Side-chain changes in a nanobody against a Prevotellaceae protein

The target is a protein containing a transcription-repair-coupling factor domain, from a Prevotellaceae bacterium: MLLYRELDSLASQEQIEAFRQRMKDRFGDLPPEGEELLRIVPLRALGRKAGAERLVLRKRTMTLYFVANPDSPFYRSNTFGKIIDFATQSFQRCVLEETGGKRRMKIKDVPSVETALLTLRAMLGGEE

The starting nanobody, numbered sequentially along its chain: EVQLVESGGGLVQAGGSLRLSCVASGITSDITLMAWYRQPPGNERDWVATIFVDYGNYADSVKGRFTVSRDNAKNTLYLQMNSLEPEDTATYYCWDNSRRIWGQGTLVTVSS

This is the structural model for those sequences.
């Protein structure tokens, strides 16, 4: 419980690494579940950077639900262009669609938070 | 059941123009990413252009000459091809991303 509250407050990779080191100093090497939780923080940050209001990772599929306002400047942004490029280049595993006014992208073969991070970093051009 | 039917291909002289259409038949209530690909004789299928809603992107080889557009009321994807070159000779296919289907293709031949 306290661990989850502190994770919510982390905003940067530097803060995440400092938190990881404090946990390792106090408790030893993190279990795999703990490392996965630390990856959720940058995953949420990257999702927001990709224009996602909601990010769902379930059944090996990552779904990005983009900003709901269709007139948002996001849809004219360089970031949206990168999303279109990614969907084009990865057309075999990627679905980009609008249903009921809601725009989303589903990316198959994303079995872990680590893979989700790598995928978003590749999509956005490797930004830190 | 959705099917894609391309049309508008044909023989044209270099420097000419053609407008390709891709009509989606069946019930299509969702907007999806759609794309044009082409397969030159004896070669692999190459990406040409992509559109989602009104955002379009193009392969470097066709930028400034080709324009992709969509009429959602008619469920029709268009490719306006201007300043055609012999290297544009290919079978052109449309791709529906969410339904993961290809059209049958329409042949464009650009003579020198």
């Amino acid at each position: 419980m306290l661990l989850y509250r502190e994770l919510d407050s982390l905003a940067s990779q530097e803060q995440i690494e400092a938190f990881r080191q404090r946990m390792k100093d106090r408790f030893g090497d993190l279990p795999p579940e703990g490392e996965e939780l630390l990856r959720i923080v940058p995953l949420r940050a990257l999702g927001r950077k990709a224009g996602a209001e909601r990010l769902v990772l379930r059944k090996r599929t990552m779904t990005l639900y983009f900003v709901a306002n269709p007139d948002s400047p996001f849809y004219r942004s360089n970031t949206f262009g990168k999303i279109i490029d990614f969907a084009t280049q990865s057309f075999q595993r990627c679905v980009l669609e609008e249903t009921g006014g809601k725009r989303r992208m589903k990316i198959k073969d994303v079995p872990s938070v680590e893979t989700a991070l790598l995928t978003l970093r590749a999509m956005l051009g490797g930004e830190e | 059941e959705v099917q894609l039917v391309e049309s508008g291909g044909g023989l044209v002289q270099a420097g000419g123009s053609l407008r390709l259409s891709c009509v989606a038949s069946g019930i299509t209530s969702d907007i999806t990413l759609m794309a044009w690909y082409r397969q030159p004789p004896g070669n692999e299928r190459d990406w040409v252009a992509t559109i989602f809603v009104d955002y379009g992107n193009y392969a470097d080889s066709v930028k400034g000459r080709f324009t992709v557009s969509r009429d959602n009321a008619k469920n029709t994807l268009y490719l306006q091809m201007n300043s055609l070159e012999p290297e544009d000779t290919a079978t052109y296919y449309c791709w529906d991303n969410s339904r993961r289907i290809w059209g049958q293709g329409t042949l464009v031949t650009v003579s020198s």

All structures and binding effects here are computed estimates that only experiments could confirm.

The first candidate was R100Q in CDR3. The binder's Arg100 had hydrogen-bonded to the backbone of target Phe91 and Gln92, while sitting near the positive Lys108. Predicted affinity was higher, and this became the working design. Glutamine kept the bond to Phe91 and still lay against Gln92, so relief of charge repulsion probably explained the gain.

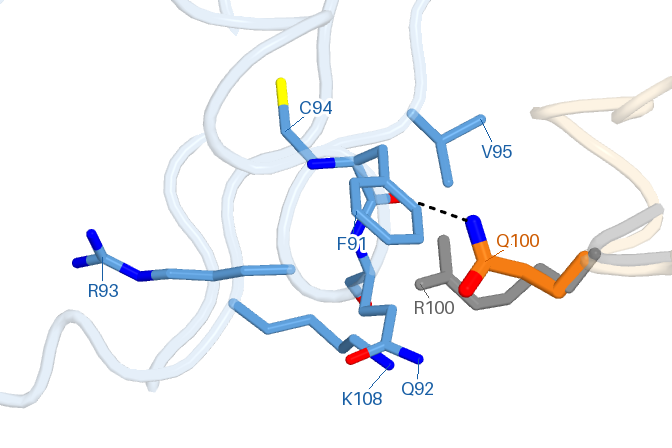
R100Q near target Phe91, Gln92 and Lys108, with the old side chain gray, the new one orange and target residues blue. The close-ups each come from a single predicted structure, whose polar contacts are dashed; the text counts only contacts that most of the models share.

S98A removed the hydroxyl from a CDR3 serine that rested against target Glu97. Computed binding held level, and the serine stayed. Alanine only grazed Val95 and Glu97, suggesting that the original contact contributed little.

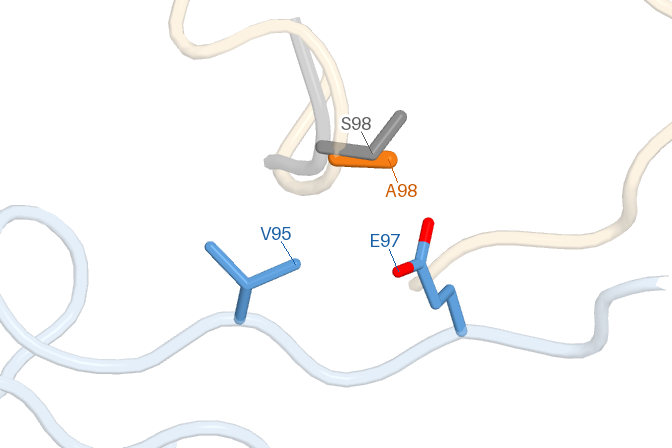
S98A beside target Val95 and Glu97.

Next came D30Q in CDR1 with N97I in CDR3. The binder's Asp30 had brushed target Glu98 and Thr99, while Asn97 hydrogen-bonded to the backbone of Phe91, Cys94 and Leu96. Predicted affinity was lower, and the pair was dropped. Gln30 gained a bond to Glu97, but Ile97, now against Thr88 and Phe91, had no polar group to offer the backbone. That loss was a plausible cause, though neither replacement was tested alone.

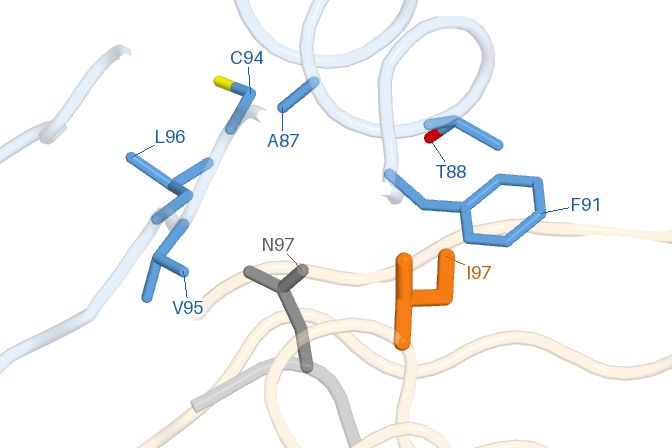
N97I among target Thr88, Phe91, Cys94 and Leu96.

I31P and L33V altered CDR1 where it paired backbone to backbone with a target strand, Ile31 with Glu98 and Leu33 with Leu96. The leucine side chain also touched Ala87 and Leu96. Computed binding went down sharply, and both were discarded. No reliable bound structure emerged. Proline lacks the backbone NH used in strand pairing and valine has less reach than leucine, so either could have been responsible.

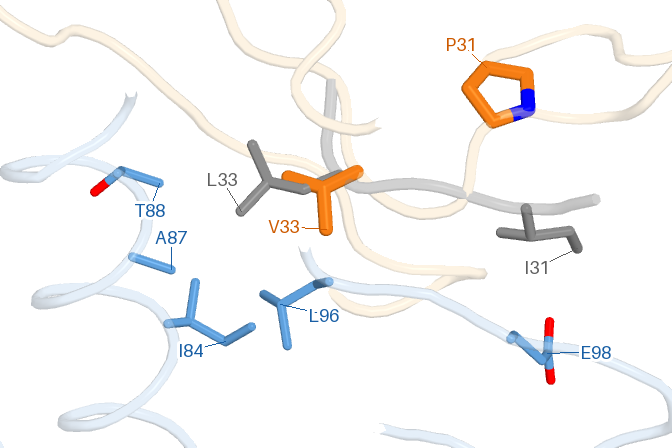
L33V and I31P with target Ala87, Leu96 and Glu98.

One candidate combined T50V, F52I and Y55L in CDR2. The binder's Thr50 had hydrogen-bonded to target Thr88, Phe52 had nestled among Phe80, Ile84, Leu96, Glu97 and Arg103, and Tyr55 had covered Phe80, Gly81 and Ile84. Predicted affinity was far lower, so the working design stood. The complex could not be modelled with confidence. Losing a hydroxyl bond and the aromatic rings together may have stripped away too much, but the blame could not be divided.

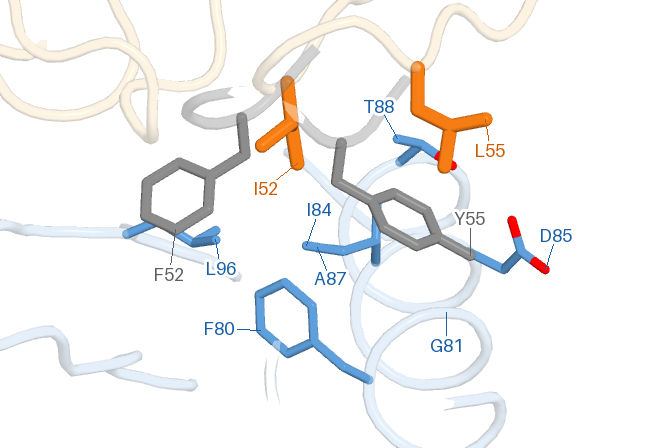
F52I and Y55L with target Phe80, Gly81, Ile84 and Leu96.

T32S in CDR1 was paired with N57K in CDR2. The old threonine had hydrogen-bonded to the backbone of target Leu96, and the asparagine to Asp85. Computed binding went up, and both joined the working design. Ser32 hardly reached Leu96, whereas Lys57 formed a salt bridge with Asp85 and lay along Gly81 and Ile84. The charge pairing seemed the likelier source of the gain, although it was not isolated.

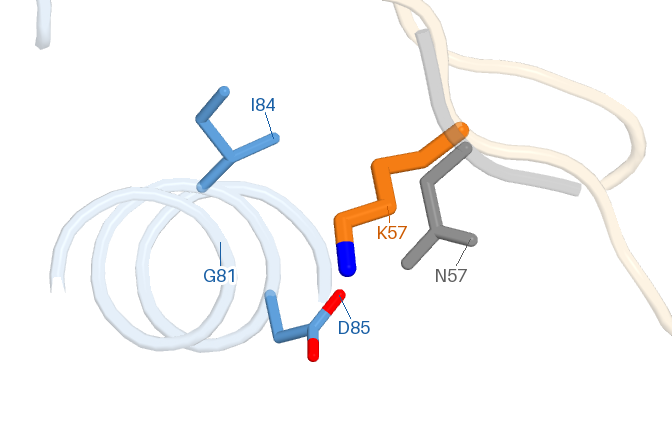
N57K beside target Gly81, Ile84 and Asp85.

I31L, S32N and N97K followed. These replaced the isoleucine paired with target Glu98, the serine just reaching Leu96, and the asparagine bonded to the backbone of Phe91, Cys94 and Leu96. The result was lower predicted affinity, and none was kept. Leu31 and Asn32 both hydrogen-bonded to Glu98. Lys97 bonded to the backbone of Ala87, Ser90 and Cys94, giving up Phe91 and Leu96. A charged group may have suited that site less well than an amide, though the CDR1 changes could also have mattered.

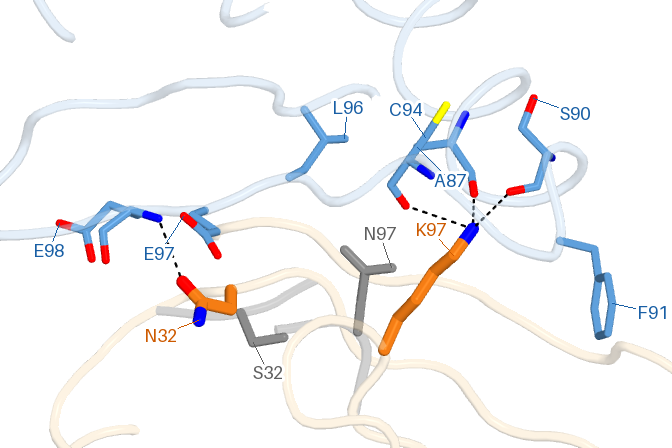
N97K and S32N with target Ala87, Ser90, Cys94, Glu97 and Glu98.

Y55V shortened the CDR2 residue lying over target Phe80 and Ile84. Predicted affinity was essentially unchanged, and tyrosine was retained. Valine touched only Ile84, which implied that the ring's reach to Phe80 was dispensable.

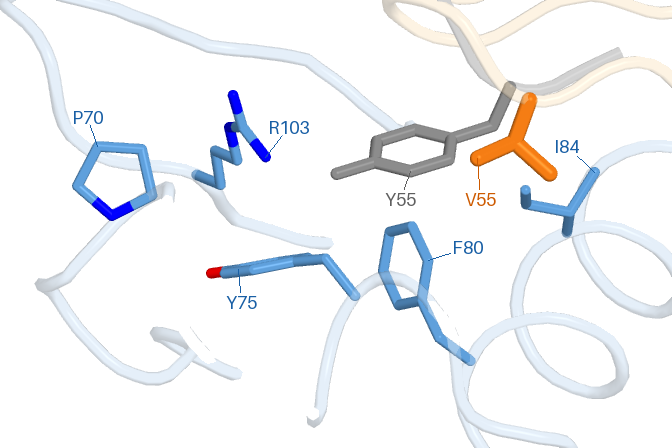
Y55V near target Phe80 and Ile84.

With L33M, a flexible chain replaced the branched CDR1 leucine that sat on target Leu96. Computed binding barely moved, so leucine remained. Methionine preserved the backbone pairing and contacted Ala87 and Leu96, apparently serving as an equivalent nonpolar filler of similar size.

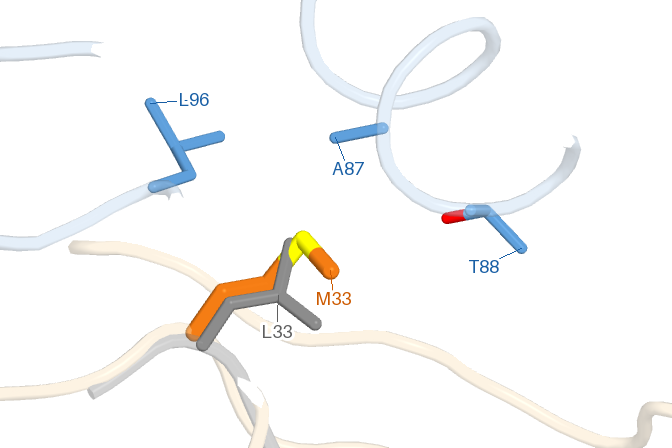
L33M beside target Ala87 and Leu96.

I31W and T50Y put aromatic rings in place of the CDR1 isoleucine paired with target Glu98 and the CDR2 threonine bonded to Thr88. Predicted affinity was much lower, and neither was carried forward. Trp31 reached Pro70, Tyr75, Glu98 and Arg103, and Tyr50 lay against Ile84 and Thr88. However, the backbone pairing with Glu98 and the threonine's hydrogen bond were both gone, and the added contact evidently did not compensate.

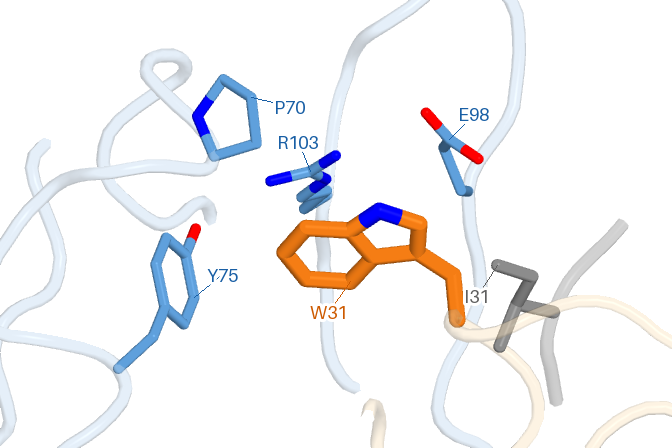
I31W with target Pro70, Tyr75, Glu98 and Arg103, the earlier binder superimposed on the new pose.

L33Q placed an amide where the binder's leucine met target Leu96. Computed binding went down steeply, and the replacement was set aside. Gln33 kept both the backbone pairing and the contact with Leu96, but the binder's Asn97 lost its bonds to Phe91 and Leu96. Since methionine had been tolerated, polarity was the likely problem: an amide is costly to bury against a nonpolar surface.

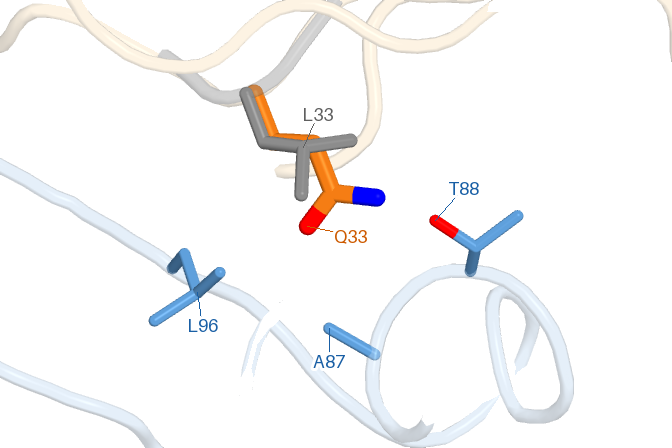
L33Q near target Ala87, Thr88 and Leu96.

D30Y replaced a CDR1 aspartate that, in this working design, hydrogen-bonded to target Thr99 and sat near the similarly charged Glu97. There was no real change in predicted affinity, and Asp30 stayed. Tyrosine simply rested on Thr99, so the loss of the bond may have offset the relief of repulsion.

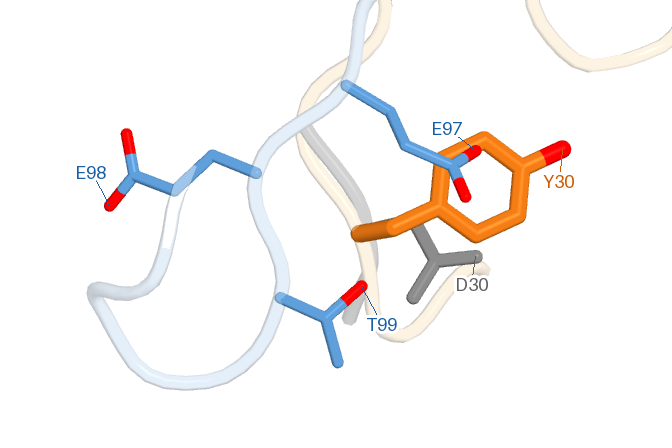
D30Y beside target Glu97 and Thr99.

D30E and L33W lengthened that aspartate at target Thr99 and enlarged the leucine on Leu96. Computed binding went down a long way, and the working design was left as it was. Glu30 made only glancing contacts, while Trp33 spread across Ala87, Thr88 and Leu96. Neither residue 31 nor residue 33 of the binder still paired with the target strand. The bulky ring may have pushed CDR1 away, though the glutamate's share was unknown.

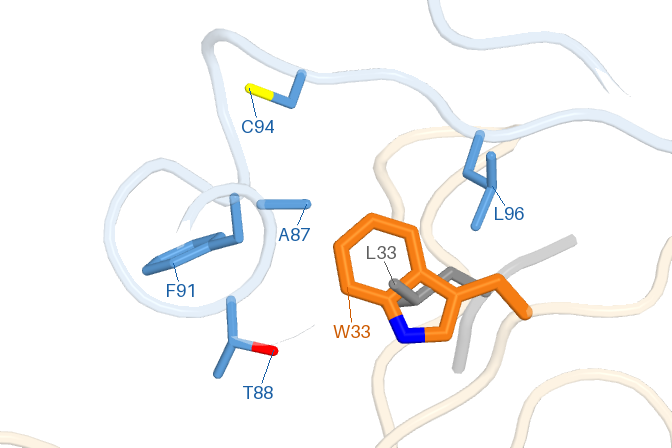
L33W among target Ala87, Thr88 and Leu96.

V53Y enlarged a CDR2 valine that had scarcely reached target Glu98 and Arg103. Predicted affinity stayed about where it was, and the tyrosine was not adopted. It hydrogen-bonded to Glu98 and leaned on Arg103, but the binder's Phe52 lost its own contact with Arg103, perhaps making this an even trade.

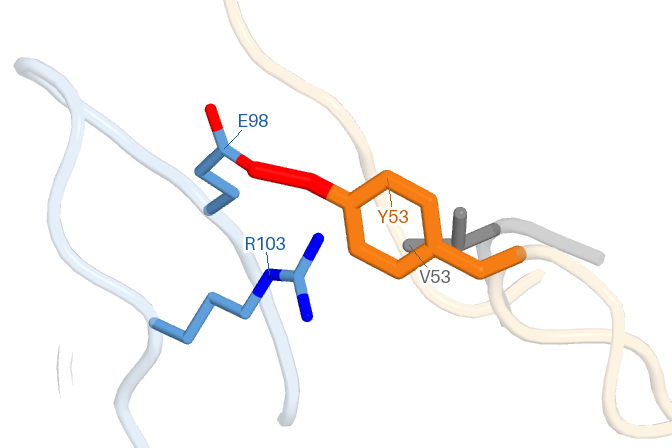
V53Y beside target Glu98 and Arg103.

T50L, on its own, exchanged the CDR2 threonine bonded to target Thr88 for a larger, nonpolar residue. Predicted affinity was far lower, so threonine was kept. Leucine touched Ile84 and Thr88 without a hydrogen bond, and the binder's Lys57 came away from Gly81 and Ile84. The site probably favored a small hydroxyl-bearing residue, consistent with the earlier candidates containing valine or tyrosine there.

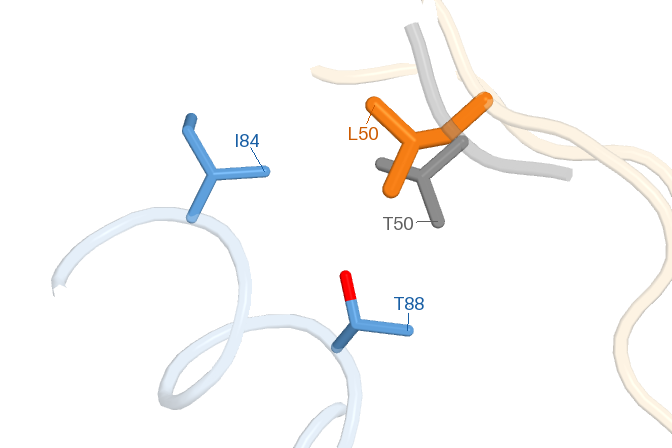
T50L against target Ile84 and Thr88.

D30T, V53L and N97Q spanned all three loops. The binder's Asp30 had bonded to target Thr99 near Glu97, Val53 had skimmed Glu98 and Arg103, and Asn97 had bonded to the backbone of Phe91, Cys94 and Leu96. Computed binding went up, and all three were kept. Thr30 retained the Thr99 bond without the negative charge, and Leu53 reached Tyr75, Phe80 and Arg103. Gln97 preserved the asparagine's bonds and added one to the backbone of Ala87. Each could plausibly have helped, but none was tested separately.

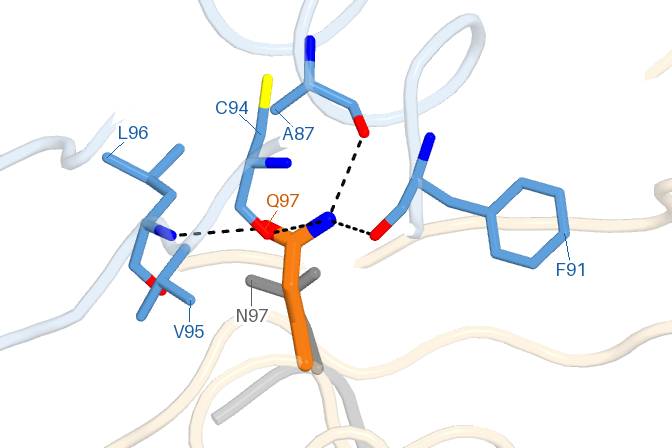
N97Q among target Ala87, Phe91, Cys94, Val95 and Leu96.

That candidate was the best overall, with a confidently modelled interface and far higher predicted affinity than the start. It carried D30T, T32S, V53L, N57K, N97Q and R100Q: EVQLVESGGGLVQAGGSLRLSCVASGITSTISLMAWYRQPPGNERDWVATIFLDYGKYADSVKGRFTVSRDNAKNTLYLQMNSLEPEDTATYYCWDQSRQIWGQGTLVTVSS

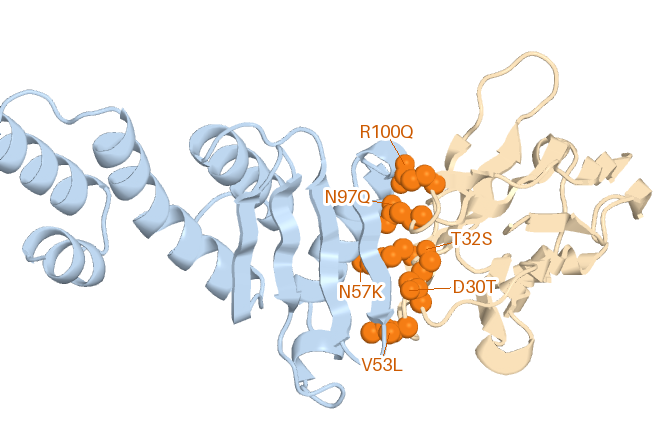
The final complex, with the target pale blue, the binder pale orange and the side chains that differ from the start as orange spheres.

For this target, the predictions favored a binder whose residues 31 and 33 paired backbone to backbone with target Glu98 and Leu96, with a medium-sized nonpolar side chain, leucine or methionine, at 33. They also favored threonine at 50 for its bond to Thr88 and neutral glutamine over arginine at 100, near Lys108. With less certainty, because these came in combinations, they favored an amide at 97 facing the target backbone, lysine at 57 opposite Asp85, threonine at 30 and leucine at 53.

The binder's Phe52 covered the patch around target Phe80, Ile84 and Leu96, while Tyr37, Trp95 and Trp102 met Phe91, though none of these was varied alone. Positions 30, 53, 55 and 98 each tolerated a replacement with little computed effect. The clearest things to avoid were a polar side chain at 33 and a larger nonpolar one at 50. Proline at 31 and tryptophan at 31 or 33 were also suspect, appearing only in candidates with far lower predicted affinity.